The target is a stress-inducible protein from Papaver.

Target sequence: MKGAEAFQEKQYSLAALWYSKALEIAPTDATLLSNRSSCHAYKQKGLEALKDATECISLRPDWPKAHYRAGVALSILKMYGKAADAFLKGLKLDPENKELEDAFRMLMKLD

Starting nanobody, numbered sequentially along the chain: QVQLQESGGGLVQPGGSLRLSCAASGTIIGSTAMGWYRQAPGKERELVASIASSGTTEYAESVEGRFTISRDNVKNTLYLQMNSLKPEDTAMYYCRDFNTKSWGQGTQVTVSS

All structures and effects here are computed rather than measured, with each effect reflecting how a prediction model rates the interface.

The first variant, F98I in the nanobody's CDR3, is predicted to diminish binding. Phe98 rests against the target's Met108, a natural pairing of an aromatic ring with a flexible, nonpolar side chain. With isoleucine there, the model cannot place the nanobody reliably, so the ring may supply contact that the starting design depends on. That design remains the baseline, the best so far and the one each new variant is built on and compared with.

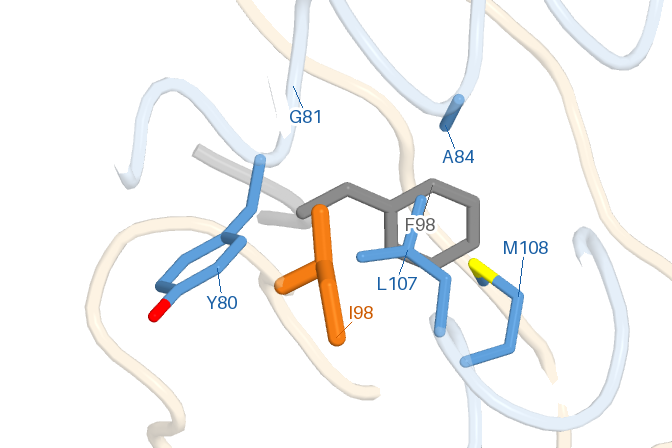
F98I, with the old side chain in gray, the new one in orange, and target residues including Tyr80 and Met108 in blue. In every panel, a dashed line is a polar contact in that particular model; the description keeps to bonds found in a majority of the models.

Also in CDR3, K101R is predicted to boost binding. Lys101 lies against the target's Tyr80, Leu110 and Asp111, whereas arginine keeps only the Tyr80 contact. The positive charge is preserved, and arginine's flat guanidinium group may suit the tyrosine ring better, but the contacts alone don't explain the gain. K101R joins the baseline.

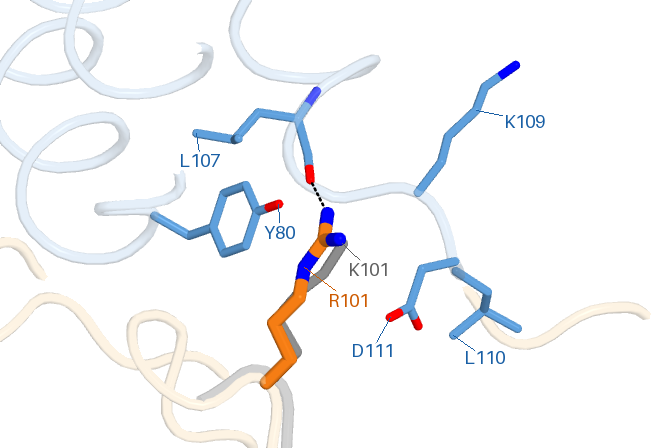
K101R beside target residues Tyr80, Leu107, Lys109, Leu110 and Asp111.

In CDR2, S53D diminishes predicted binding. Ser53 hydrogen-bonds to the target's Asp85 through both its backbone and its hydroxyl. Aspartate keeps the backbone bond and picks up a salt bridge to the target's Lys82, but it replaces the hydroxyl with a negative charge right beside Asp85. The repulsion and the lost hydrogen bond probably outweigh the new ion pair, and serine stays.

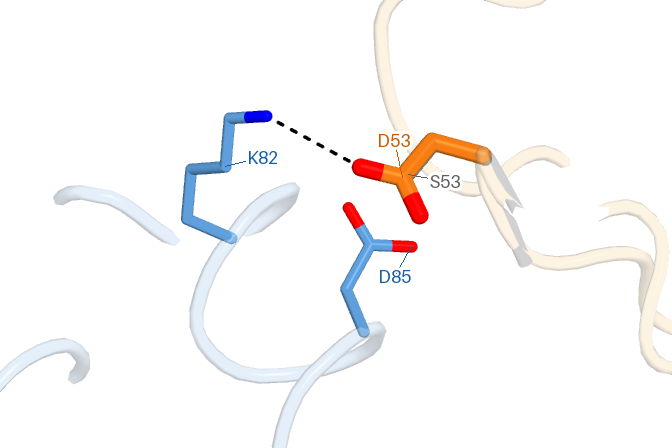
S53D with the target's Lys82 and Asp85.

The CDR3 substitution R96Q is expected to diminish binding. Arg96 forms a salt bridge with Asp111, the last residue of the target sequence. Glutamine is shorter and neutral, and it finds no lasting partner on the target. This position seems to need arginine's charge, its reach or both, so the baseline keeps Arg96.

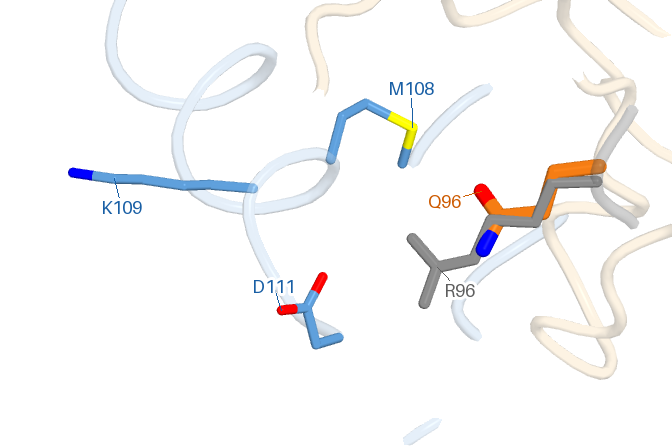
R96Q near target residues Met108, Lys109 and Asp111.

With A33Y in CDR1, predicted binding diminishes sharply. Ala33 only grazes the target's Gly81, Ala84 and Asp85, and the tyrosine variant yields no trustworthy arrangement of the two proteins. A light contact does not always mean spare room: a methyl group may fit against this helix where a phenol ring cannot. Alanine is retained.

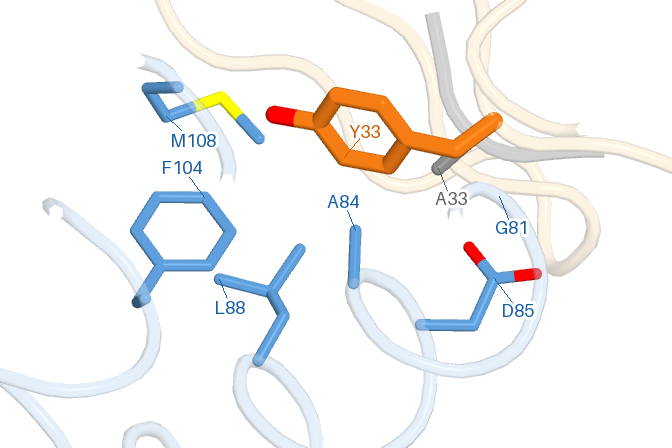
A33Y and nearby target residues, including Gly81, Ala84 and Asp85.

Back in CDR2, S53P is predicted to diminish binding greatly. Proline has neither a hydroxyl nor a backbone NH, so it lacks the donors that serine can offer the target's Asp85, and it also restricts the shape of the loop. Either change could be responsible, though the model gives no dependable complex in which to check. The substitution is dropped.

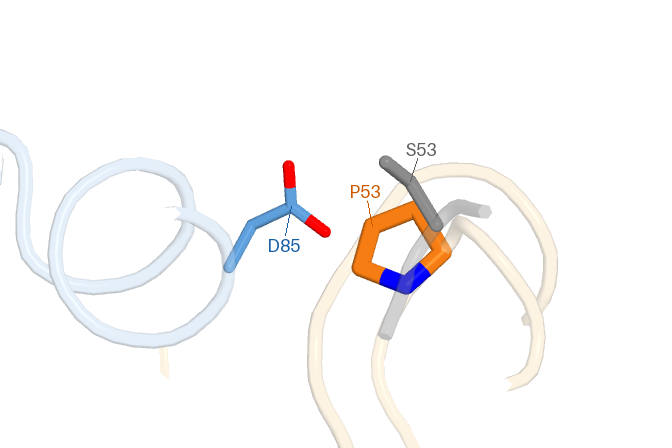
S53P next to the target's Asp85.

I51V, another CDR2 substitution, leaves predicted binding about the same. Ile51 makes only glancing contact with the target's Leu88, and so does valine. Trimming one carbon from a side chain so marginal to the interface appears to matter little, and the baseline keeps isoleucine.

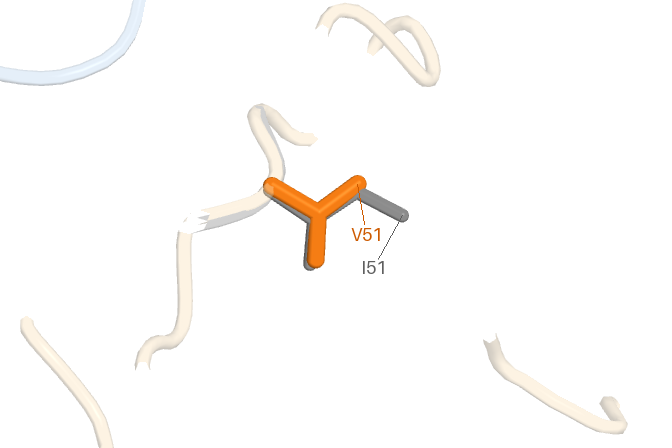
I51V, with no target residue close enough to be drawn.

Further along CDR2, T56I is predicted to boost binding. Thr56 sits against the target's Lys92 alone, while isoleucine also reaches Leu88 and Lys89 on the same helix. Lysines are charged at their tips, but their stems are hydrocarbon, and next to a leucine they can form a nonpolar patch. Exchanging threonine's hydroxyl for an ethyl group plausibly covers that patch better. The baseline now carries T56I/K101R.

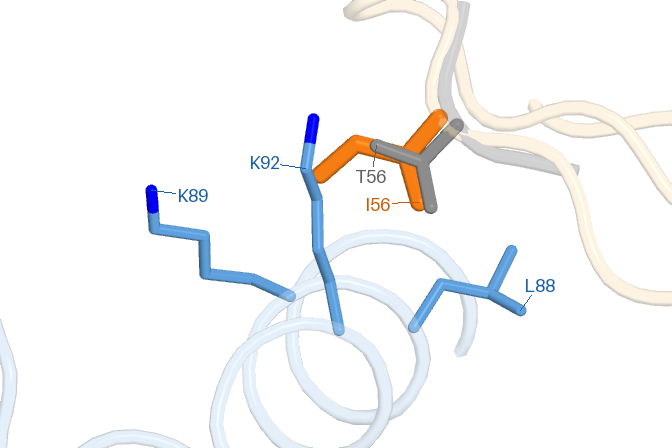
T56I alongside target residues Leu88, Lys89 and Lys92.

The CDR1 variant T32H makes no appreciable difference to predicted binding. Histidine settles against the target's Gly81, which threonine only brushes. The nanobody's Asn99 also gains contact with Gly81, including a hydrogen bond to its backbone. These additions bring no evident benefit, a reminder that more contact need not make a better design. Thr32 stays.

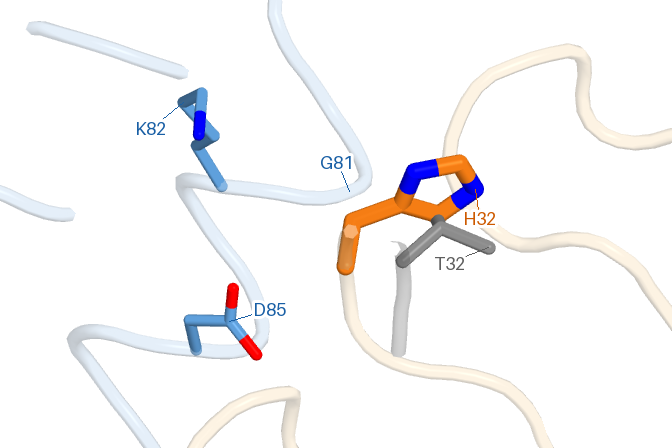
T32H with the target's Gly81, Lys82 and Asp85.

Putting tryptophan into CDR2 with I56W diminishes computed binding. The large ring still meets the target's Leu88 and Lys92 but loses Lys89, and the nanobody's Ala52 no longer rests on the target's Asp85. A broad, rigid indole may fit this helix less closely than isoleucine and nudge the rest of the loop. The baseline is unchanged.

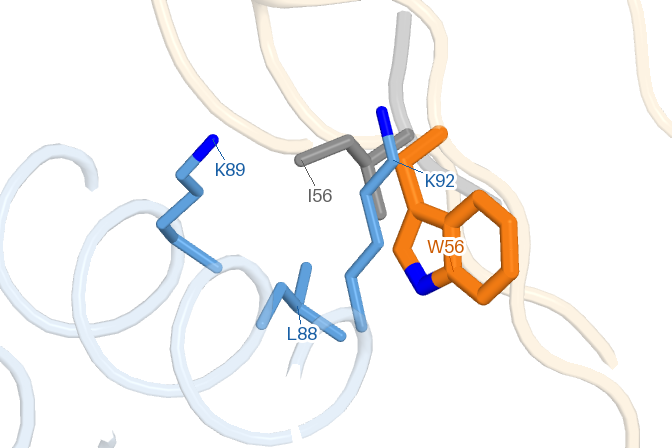
I56W against target residues Leu88, Lys89 and Lys92.

At the same position, I56K is predicted to diminish binding severely. Isoleucine's partners on the target include Lys89 and Lys92, so this substitution would bring a positive charge to an already positive spot while giving up branched nonpolar packing. Repulsion is a likely cause, although the model finds no convincing placement for this variant. Ile56 is kept.

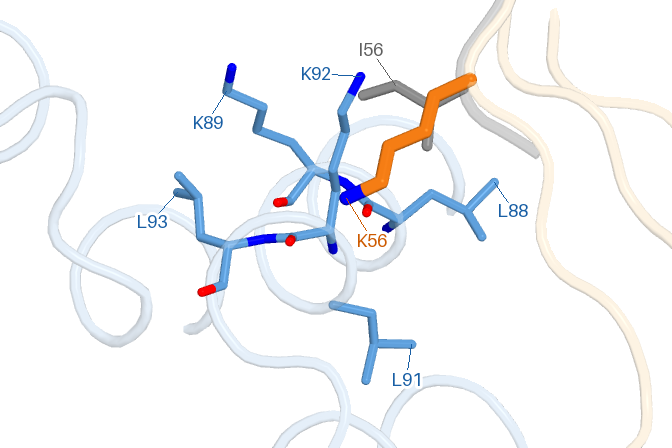
I56K laid onto the earlier design's pose, with target residues including Leu88, Lys89 and Lys92.

Predicted binding holds roughly steady with T32E in CDR1. Like histidine, glutamate makes fuller contact with the target's Gly81 than threonine does. Three quite different side chains now give similar results here, which suggests that the position contributes little to recognition. The substitution is not carried forward.

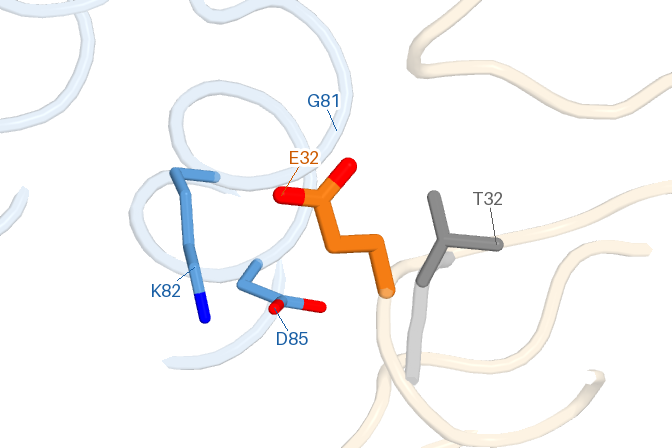
T32E near the target's Gly81, Lys82 and Asp85.

The conservative CDR2 substitution I56V is expected to diminish binding. Valine keeps isoleucine's branching and its contacts with the target's Leu88 and Lys92, but, one carbon shorter, it misses Lys89. Threonine and tryptophan miss that residue too, so isoleucine's advantage may lie in having the shape to span the whole patch. It remains in the baseline.

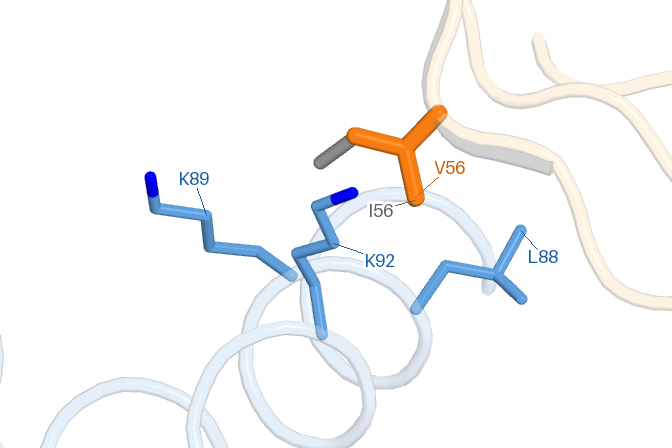
I56V beside target residues Leu88, Lys89 and Lys92.

I51L, also in CDR2, has essentially no effect on predicted binding. Leucine gives up isoleucine's faint contact with the target's Leu88. Elsewhere on the nanobody, Ser50 now meets Leu88, and Asn99 lies against the target's Gly81 and hydrogen-bonds to its backbone. Taken with the valine result, this suggests that position 51 tolerates similar aliphatic side chains because it is peripheral to the interface. Ile51 stays.

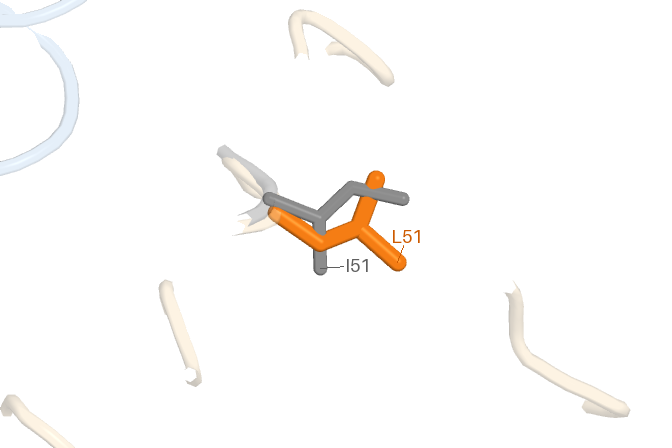
I51L, with no target residue near enough to appear.

For S53Y in CDR2, the prediction is greatly diminished binding. Tyrosine has a hydroxyl, but holds it at the far end of a bulky ring, where it is unlikely to reproduce serine's close hydrogen bonding to the target's Asp85. No reliable complex emerges. Aspartate, proline and tyrosine all fall short here, pointing to a need for a small, neutral hydrogen-bond donor, and serine is retained.

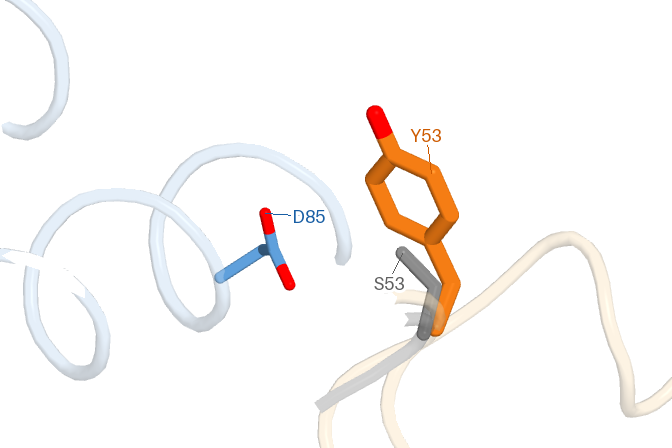
S53Y with the target's Asp85.

Made on the T56I/K101R baseline, the CDR3 substitution F98I is predicted to boost binding. Isoleucine keeps phenylalanine's contact with the target's Met108 and adds one with Tyr80. Nearby, the nanobody's Arg101 gains contact with the target's Asp111, and Asn99 meets the target's Gly81 and hydrogen-bonds to its backbone. Those Asn99 contacts also appear with T32H and I51L without benefit, so the branched side chain's fit against Tyr80 and Met108 may matter more.

The same substitution diminishes predicted binding in the starting design. The difference must involve T56I, K101R or both, though no variant separates their roles. A substitution's effect can depend on the sequence around it, and here F98I joins the baseline.

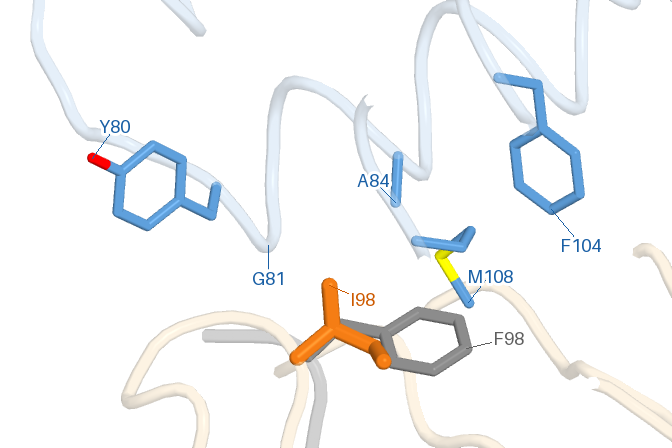
F98I among target residues Tyr80, Gly81, Ala84, Phe104 and Met108.

The best design overall is T56I/F98I/K101R. Together these substitutions are predicted to boost binding greatly over the starting nanobody, and the interface is modelled with confidence.

Final sequence: QVQLQESGGGLVQPGGSLRLSCAASGTIIGSTAMGWYRQAPGKERELVASIASSGITEYAESVEGRFTISRDNVKNTLYLQMNSLKPEDTAMYYCRDINTRSWGQGTQVTVSS

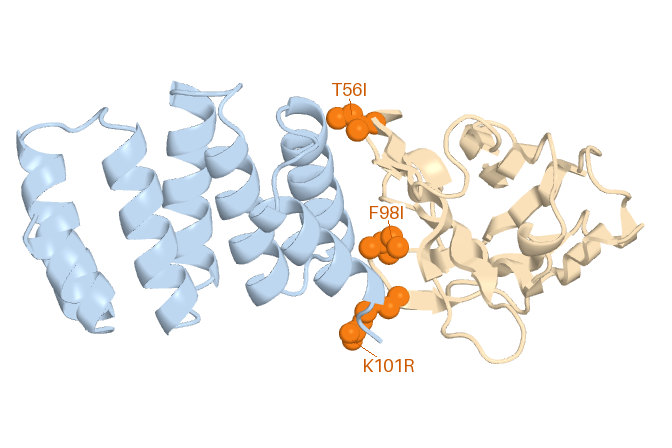
The whole final complex, with the target in pale blue, the nanobody in pale orange, and the side chains changed by T56I/F98I/K101R as orange spheres.

The predictions favor a binder that holds two neighboring parts of this target. Along the target helix bearing Asp85, Leu88, Lys89 and Lys92, CDR2 does most of the work. It needs a small hydrogen-bond donor, serine, at position 53 to engage Asp85, and a medium-sized branched hydrophobe, isoleucine, at position 56 to span Leu88 and both lysines. The nanobody's Ala52 and Glu58 add packing against Leu88, though neither is varied.

Around the target's Tyr80 and its last few residues, the predictions favor a CDR3 with arginine at 96 for the salt bridge to Asp111 and hydrogen bonds to the backbone of Met108 and Leu110. They also favor arginine at 101 against Tyr80, Leu110 and Asp111 and, with Ile56 and Arg101 in place, isoleucine at 98 against Tyr80 and Met108. The nanobody's Asn99 bonds to the target backbone at Tyr80 and Gly81, and its framework residues Tyr37 and Leu47 engage Met108, but alternatives to these three are untested.

The predictions argue against a bulky ring at nanobody position 33; an acid, proline or large ring at 53; a positive charge at 56, or a side chain there that misses the target's Lys89; and loss of the arginine at 96. Positions 32 and 51 accept the substitutions tried but offer no predicted gain.